# Mutating a nanobody against a DUF1203 domain-containing protein

Target, a DUF1203 domain-containing protein: MTTPHPSTLRSTYLVHGTDPDQLETLRRSRIDHHGLPVQPFKDAAGDWPLRCCLADSRPGEMLAIIGWSPFPWNGAYRMSGPVVIHADGCPTAPNGALPPAFQERRQILRCYDGSHLQIYDLAVLVEPGDGLGAALDAIFADPRVELVQSFNVLAGCWSFTAARH

Starting nanobody, numbered sequentially along the chain: QVQLQESGGGLVQAGGSLRLSCAGSGRTSGISTMAWFRQAPGKEREFVSSIDSISGSTVYRDSVKGRFTIARDNAANAVYLQMNSLKPEDTAVYYCAARDYFSDRRYWGQGTQVTVSS

Here is the predicted structure of the unmutated complex.
Amino acid sequence: MTTPHPSTLRSTYLVHGTDPDQLETLRRSRIDHHGLPVQPFKDAAGDWPLRCCLADSRPGEMLAIIGWSPFPWNGAYRMSGPVVIHADGCPTAPNGALPPAFQERRQILRCYDGSHLQIYDLAVLVEPGDGLGAALDAIFADPRVELVQSFNVLAGCWSFTAARH
Amino acid sequence: QVQLQESGGGLVQAGGSLRLSCAGSGRTSGISTMAWFRQAPGKEREFVSSIDSISGSTVYRDSVKGRFTIARDNAANAVYLQMNSLKPEDTAVYYCAARDYFSDRRYWGQGTQVTVSS
């Protein structure tokens, strides 16, 4: 039986890492979103930022650096770039919330509407003192926003997606 | 939410062909992956094939490669499984699955029976 939660659920969005079913297809095919072979490696030191689970790796895990697009649609604004994943499967799954460790990270947020176009006037640089959760809440108050992609500032790598729920 | 309806199952002689269809309805604009699974009596449900709805990448279980083809019709919000050179070992209930990106959930159809007689 369904047990709907009361109105204590606060989020108008879910936070995603890599889509688990797209990633499973990629793991089975061994071909990434750039058409290149997946090349697993053993992590010696740990602390690789993983996009499948939104956590850091631990020493001894099998990882892969892959070309990945975090967009759930095609179109001119669909971008791709490198992410690191657990090569054979992820021991934990994201729960849809912004990980607490991300709250103070420095990120560029880019926003997209239901027509898959970027909403340029909502793009923002979030500094650690501003709080990433507060920035996302403000962005999703605008009903045009369907999707937000967060990027590391200098490296430019995609870090997570927030999608309207 | 996404609703999935399979069709095209039936009884076929070994060596024959069937084409399964799975039509999606409801909120389908965020479907990231569509897949076919199957379950024979007394066995666990097993993966057959998947297609990444965004990239178009396909993957197949080894035992069906070269005999089965998965394809997606974007306009119809549907996925198909063309099954050729069918064997009695392919007898199973075939299930369509789809993952909706925005709800972060996988949805399943009710299944369609495929029976391959020798």
């Amino acid at each position: 039986m369904t047990t709907p939660h009361p109105s204590t659920l606060r989020s108008t969005y879910l936070v995603h890492g890599t889509d688990p079913d797209q990633l499973e297809t990629l793991r089975r095919s061994r071909i990434d979103h750039h058409g290149l072979p997946v090349q697993p490696f053993k992590d010696a030191a740990g602390d690789w930022p993983l996009r499948c689970c939104l956590a850091d790796s631990r020493p001894g895990e099998m990882l892969a650096i892959i070309g990945w697009s975090p967009f759930p649609w095609n179109g001119a604004y669909r971008m791709s770039g490198p992410v690191v994943i657990h090569a054979d499967g992820c021991p934990t799954a994201p729960n849809g919330a912004l990980p607490p460790a991300f709250q103070e990270r420095r990120q560029i947020l880019r926003c997209y509407d239901g027509s898959h176009l970027q909403i340029y006037d909502l793009a923002v640089l979030v500094e650690p003192g501003d709080g990433l959760g507060a920035a996302l809440d403000a962005i999703f108050a605008d009903p045009r926003v369907e999707l937000v992609q967060s990027f590391n500032v200098l490296a430019g790598c995609w870090s997570f997606t927030a999608a309207r729920h | 939410q996404v609703q999935l309806q399979e069709s095209g199952g039936g009884l076929v002689q070994a060596g024959g062909s069937l084409r399964l269809s799975c039509a999606g309805s409801g909120r389908t604009s965020g479907i990231s992956t569509m897949a076919w699974f199957r379950q024979a009596p007394g066995k666990e449900r097993e993966f057959v094939s998947s297609i990444d709805s965004i990239s178009g990448s396909t993957v197949y279980r080894d035992s069906v490669k070269g005999r089965f083809t998965i394809a997606r019709d974007n306009a119809a919000n549907a996925v198909y499984l063309q099954m050729n050179s069918l064997k009695p070992e392919d007898t199973a209930v075939y299930y369509c699955a789809a993952r909706d990106y925005f709800s972060d959930r996988r949805y399943w159809g009710q299944g369609t029976q495929v029976t391959v007689s020798s």

All structures and mutation effects here come from computational prediction, not measurement.

## 1. What does D52K do?

Asp52, in the nanobody's CDR2, lies against target Gln22 and hydrogen-bonds to it. With lysine there, predicted affinity is much lower, and no reliable binding pose emerges. A long, positive side chain probably cannot replace the short hydrogen-bond acceptor.

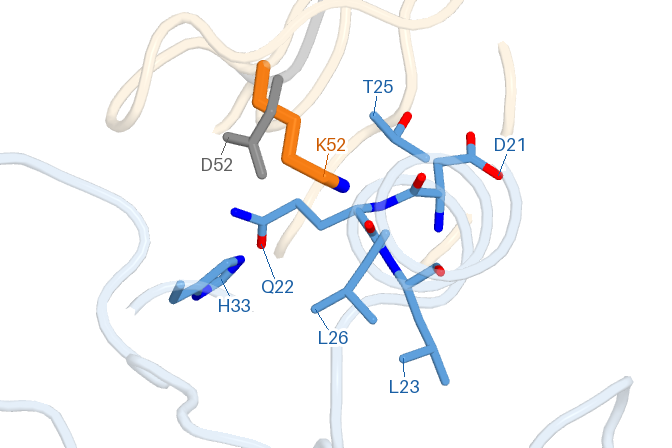
D52K overlaid on the earlier pose near target Gln22, with the old side chain gray, the new one orange and target residues blue. In every panel, a dashed line is a polar contact in that particular model; some don't hold up in repeat predictions, and the text doesn't count them.

## 2. How does F102T fare?

Phe102 in CDR3 rests against target Pro72, Glu146 and Ala163. The mutant is a far poorer predicted binder and cannot be placed with confidence. Small, polar threonine likely leaves bare much of the surface the ring covers.

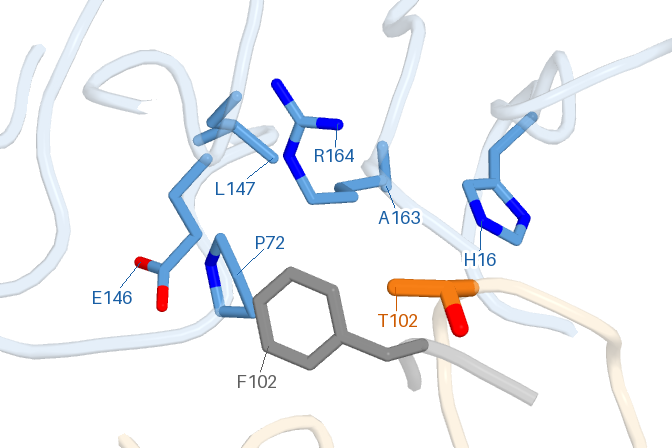
F102T overlaid on the earlier pose, near target Pro72, Glu146 and Ala163.

## 3. What happens with T33F+R106N?

Thr33 in CDR1 touches target Asp21 and hydrogen-bonds to the backbone of Gln22, while Arg106 in CDR3 forms a salt bridge with Asp21. The pair is predicted to diminish binding sharply, leaving the pose uncertain. Crowding at 33 or the lost charge at 106 could be responsible.

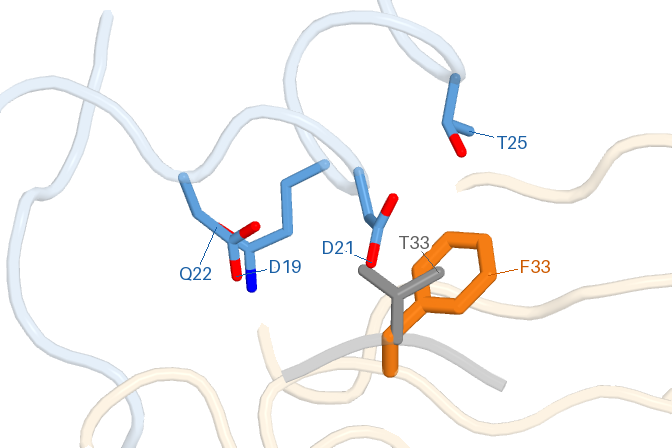
T33F beside target Asp21 and Gln22.

## 4. What is the effect of F102L?

Leucine replaces the nanobody ring that meets target Pro72, Glu146 and Ala163. The predicted effect is strongly negative, with no dependable pose. Leucine is also hydrophobic, so phenylalanine's size and flat shape seem to matter.

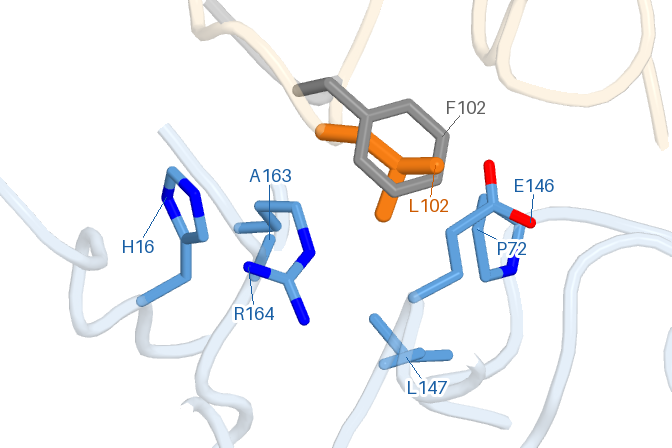
F102L near target Pro72, Glu146 and Ala163.

## 5. What does R99K change?

Arg99 in CDR3 lies against target Pro20 and Asp21, forming a salt bridge with the latter. Predicted affinity is much lower with lysine.

Lys99 keeps the salt bridge but loses Pro20. Nanobody Phe102 gains target Leu147, but Thr33 loses its hydrogen bond, framework Phe47 leaves target Arg28, and Val59 leaves target Ser29. Positive charge alone appears insufficient, and arginine's broad guanidinium group may help seat the whole interface.

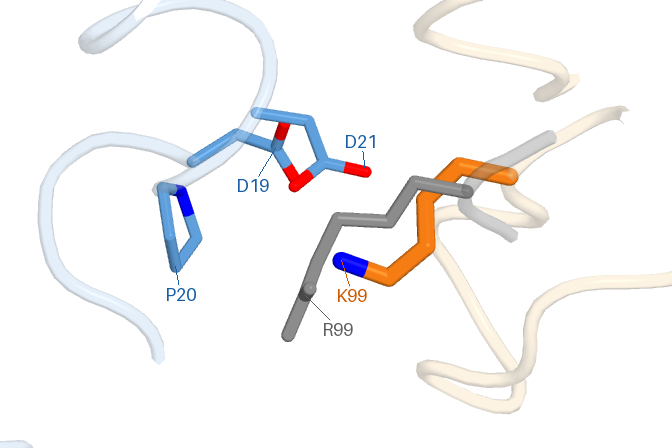
R99K beside target Asp19, Pro20 and Asp21.

## 6. How does S103H turn out?

Ser103 in CDR3 only grazes target Leu14. Histidine makes a far poorer predicted binder, without a trustworthy pose. So faint a contact does not explain this, though the ring might disturb the loop next to Phe102.

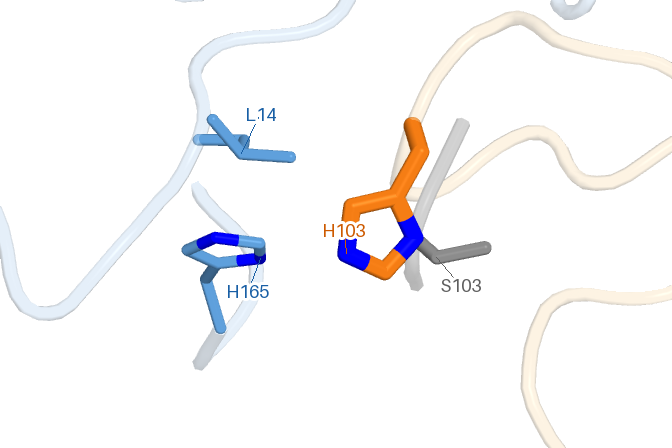
S103H overlaid on the earlier pose, near target Leu14 and His165.

## 7. What comes of T33H+F102P?

Nanobody Thr33 contacts target Asp21 and Gln22, and Phe102 covers target Pro72, Glu146 and Ala163. Together the mutations are predicted to diminish binding greatly, and the pose is unresolved. Losing the phenyl ring could suffice, as earlier mutants suggest, and proline also constrains the backbone. Histidine's share is unknown.

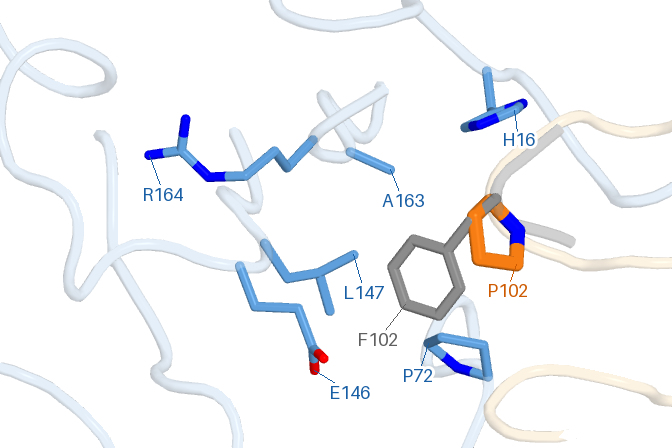
F102P overlaid on the earlier pose, near target Pro72, Glu146 and Ala163.

## 8. What follows from R99D?

This reverses the charge of nanobody Arg99, which touches target Pro20 and pairs with Asp21. The predicted effect is strongly negative, and no convincing complex forms. Aspartate would face target Asp19 and Asp21, probably trading attraction for repulsion.

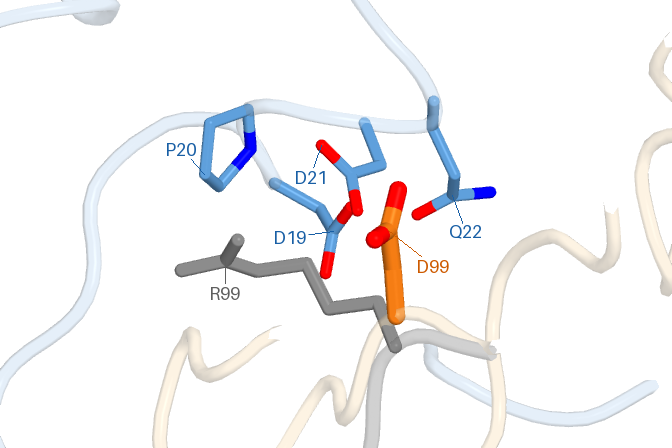
R99D overlaid on the earlier pose, near target Asp19, Pro20 and Asp21.

## 9. What does S32V do?

Ser32 in CDR1 hydrogen-bonds to target Asp19 and touches Gln22. With valine, predicted affinity is higher, and this mutant replaces the starting sequence as the best design so far.

Val32 keeps Gln22 and reaches target Pro72. Nanobody Arg99 shifts its salt bridge from Asp21 to Asp19, Thr33 loses its hydrogen bond, and Asp104 comes near the like-charged target Asp19. Nonpolar contact with the proline plausibly outweighs these costs.

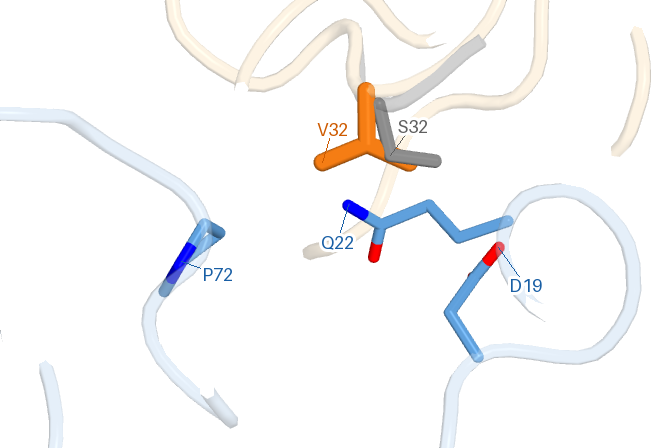
S32V among target Asp19, Gln22 and Pro72.

## 10. How does S55T+R99A compare?

Ser55 in CDR2 brushes target His33, while nanobody Arg99 now pairs with target Asp19 and lies against Pro20 and Asp21. This is a far poorer predicted binder than the best design so far, and its placement is unreliable. The other mutations at 99 make the missing arginine the likelier cause, although S55T is not tested alone.

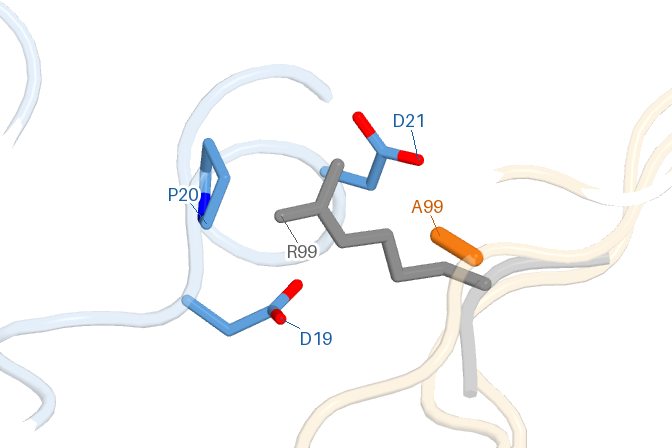
R99A overlaid on the earlier pose, near target Asp19, Pro20 and Asp21.

## 11. What does F102L do with Val32 present?

Nanobody Phe102 still meets target Pro72, Glu146 and Ala163. Leucine is predicted to diminish binding and is not kept.

Leu102 retains Pro72 and makes a backbone hydrogen bond to target His16, but loses Glu146 and Ala163. Elsewhere, Val32 gains target Asp19, and Thr33 and Asp52 add hydrogen bonds to target Gln22 and His33, respectively. However, Ile54 loses its bond to target Asn74, and Tyr101 leaves target Ala163. The new contacts apparently cannot make up for the ring's coverage.

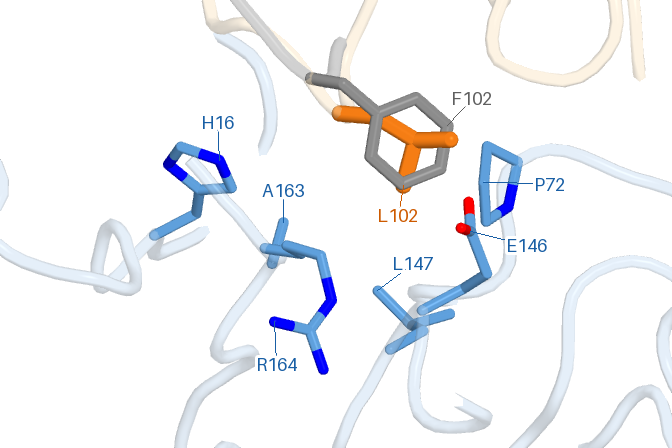
F102L near target His16, Pro72, Glu146 and Ala163.

## 12. What happens with R106Y?

Nanobody Arg106 forms a salt bridge with target Asp21. Tyrosine gives much lower predicted affinity and no settled pose. A neutral ring cannot supply the ion pair, which suggests that this charge matters in itself.

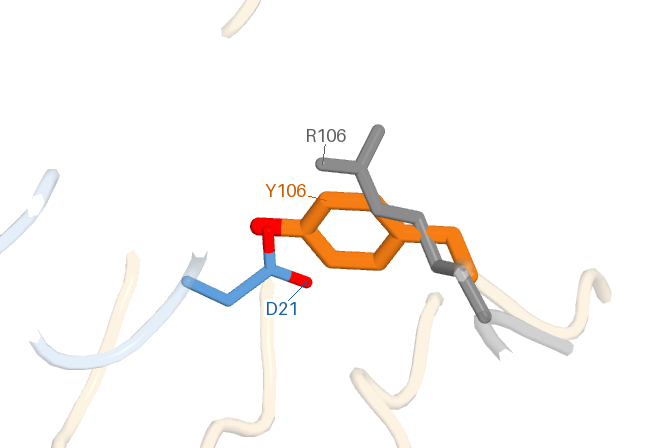
R106Y overlaid on the earlier pose, near target Asp21.

## 13. What is the effect of V59A?

Val59 in CDR2 sits against Thr25, Arg28 and Ser29 on a target helix. Alanine is predicted to boost binding and joins Val32 in the best design so far.

Ala59 keeps Thr25 and Arg28 but gives up Ser29, and nanobody Thr33 regains its hydrogen bond to the backbone of target Gln22. The smaller side chain may let the helix settle more comfortably.

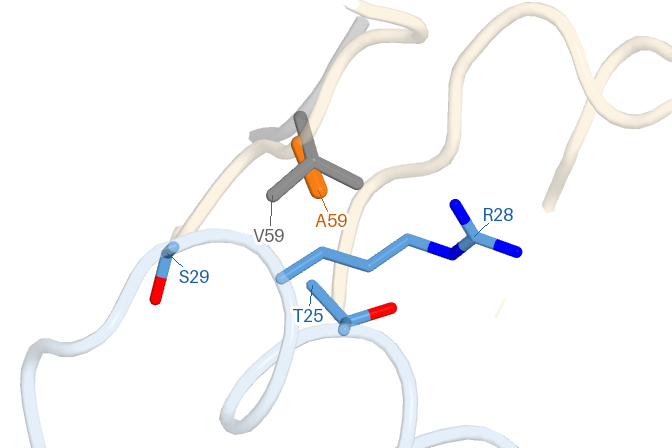
V59A facing target Thr25, Arg28 and Ser29.

## 14. How does S50G fare?

Ser50 in CDR2 hydrogen-bonds to target Thr25. Predicted affinity is essentially unchanged with glycine, so serine stays.

Gly50 makes no consistent target contact, and nanobody Thr33 trades its hydrogen bond to target Gln22 for simple packing. The serine's bond seems to add little, perhaps because water serves the threonine equally well.

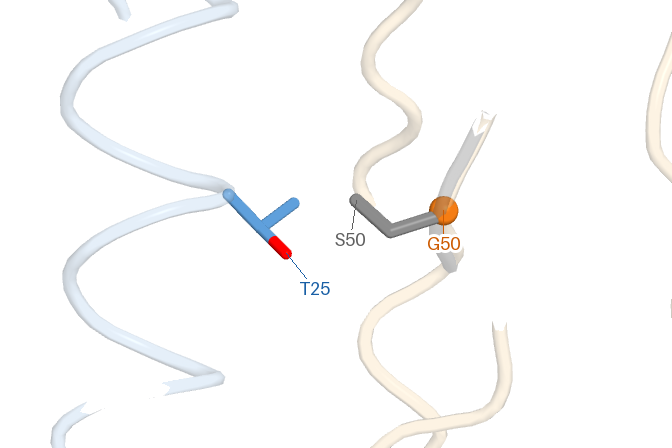
S50G near target Thr25.

## 15. What comes of S57N+S103E?

Ser57 in CDR2 skims target Thr25, and Ser103 in CDR3 lightly touches target Leu14 and His165. The predicted effect is positive, and both mutations enter the best design so far.

Asn57 hydrogen-bonds to the backbone of target Ile31, while Glu103 only grazes His165. Nanobody Ser55, Phe102 and Asp104 gain contact with target His33, Leu147 and Leu14, respectively. Asp104 also no longer sits close to target Asp19, though Tyr101 loses target Thr161. The longer amide's reach and the eased repulsion may both help, but neither mutation can be credited alone.

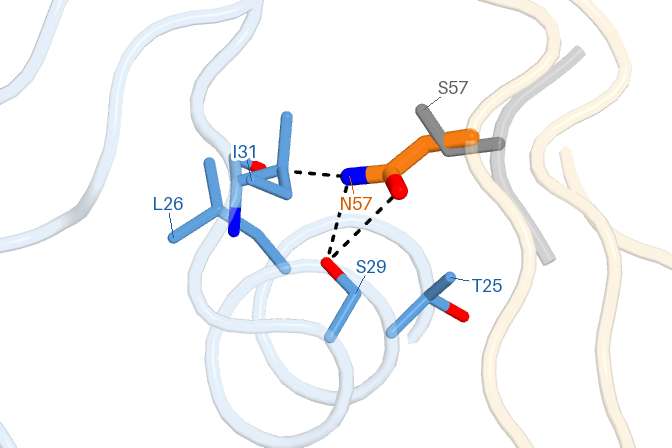
S57N near target Thr25, Ser29 and Ile31.

## 16. What does D52T+Y101M change?

Nanobody Asp52 now hydrogen-bonds to target Gln22 and His33, and Tyr101 in CDR3 lies against target His16, Asp19, Pro72 and Ala163. The mutant is a far poorer predicted binder, with no credible pose. Losing either the carboxylate's bonds or the broad aromatic surface could account for it.

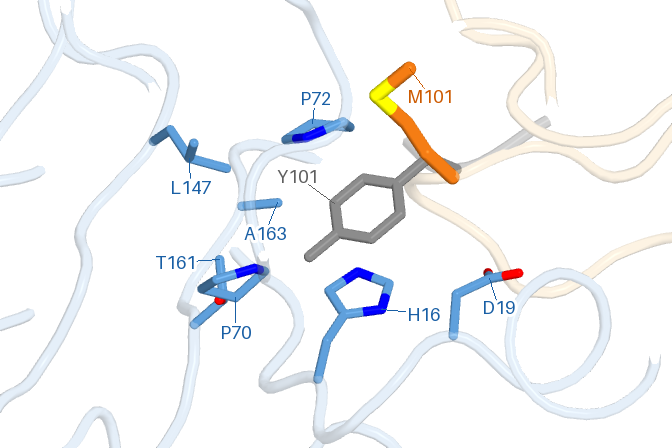
Y101M overlaid on the earlier pose, near target His16, Asp19, Pro72 and Ala163.

## 17. How does Y101N+R106M turn out?

Nanobody Tyr101 spans target His16, Asp19, Pro72 and Ala163, and Arg106 pairs with target Asp21. Predicted affinity is much lower, and the pose is again in doubt. Given R106Y, the lost salt bridge might be enough, so the cost of removing tyrosine remains unclear.

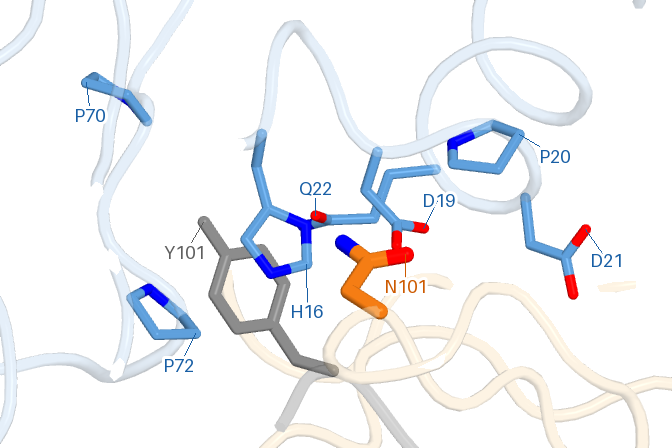
Y101N overlaid on the earlier pose, near target His16, Asp19 and Pro72.

## What does this target want from a binder?

The best design overall carries S32V+S57N+V59A+S103E. It is a far better predicted binder than the starting nanobody, with a confidently modelled interface.

Final sequence: QVQLQESGGGLVQAGGSLRLSCAGSGRTSGIVTMAWFRQAPGKEREFVSSIDSISGNTAYRDSVKGRFTIARDNAANAVYLQMNSLKPEDTAVYYCAARDYFEDRRYWGQGTQVTVSS

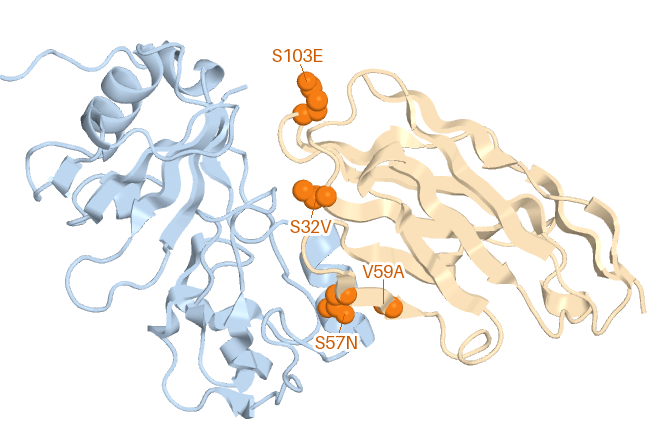
The final complex, with the target pale blue, the nanobody pale orange and the mutated side chains as orange spheres.

The predictions favor arginines at nanobody positions 99 and 106, facing the target's acidic Asp19 and Asp21, and phenylalanine at 102, covering target Pro72, Glu146, Leu147 and Ala163. They also support keeping Asp52 as a short hydrogen-bonding partner for target Gln22 and His33. Nanobody Thr33 and Tyr101 look worth keeping, although they change only in double mutants. Nanobody Phe47 against target Arg28, and Ile54 against target Pro72, Trp73 and Arg78, are part of the interface but remain untested.

Predicted gains come from a small hydrophobic side chain at 32 beside target Pro72, alanine at 59 against the helix, and Asn57 reaching the target backbone in combination with Glu103. The hydroxyl at 50 appears dispensable.

The predictions argue against removing either arginine, even for lysine at 99, replacing the ring at 102 with a smaller side chain, and putting lysine at 52 or histidine at 103.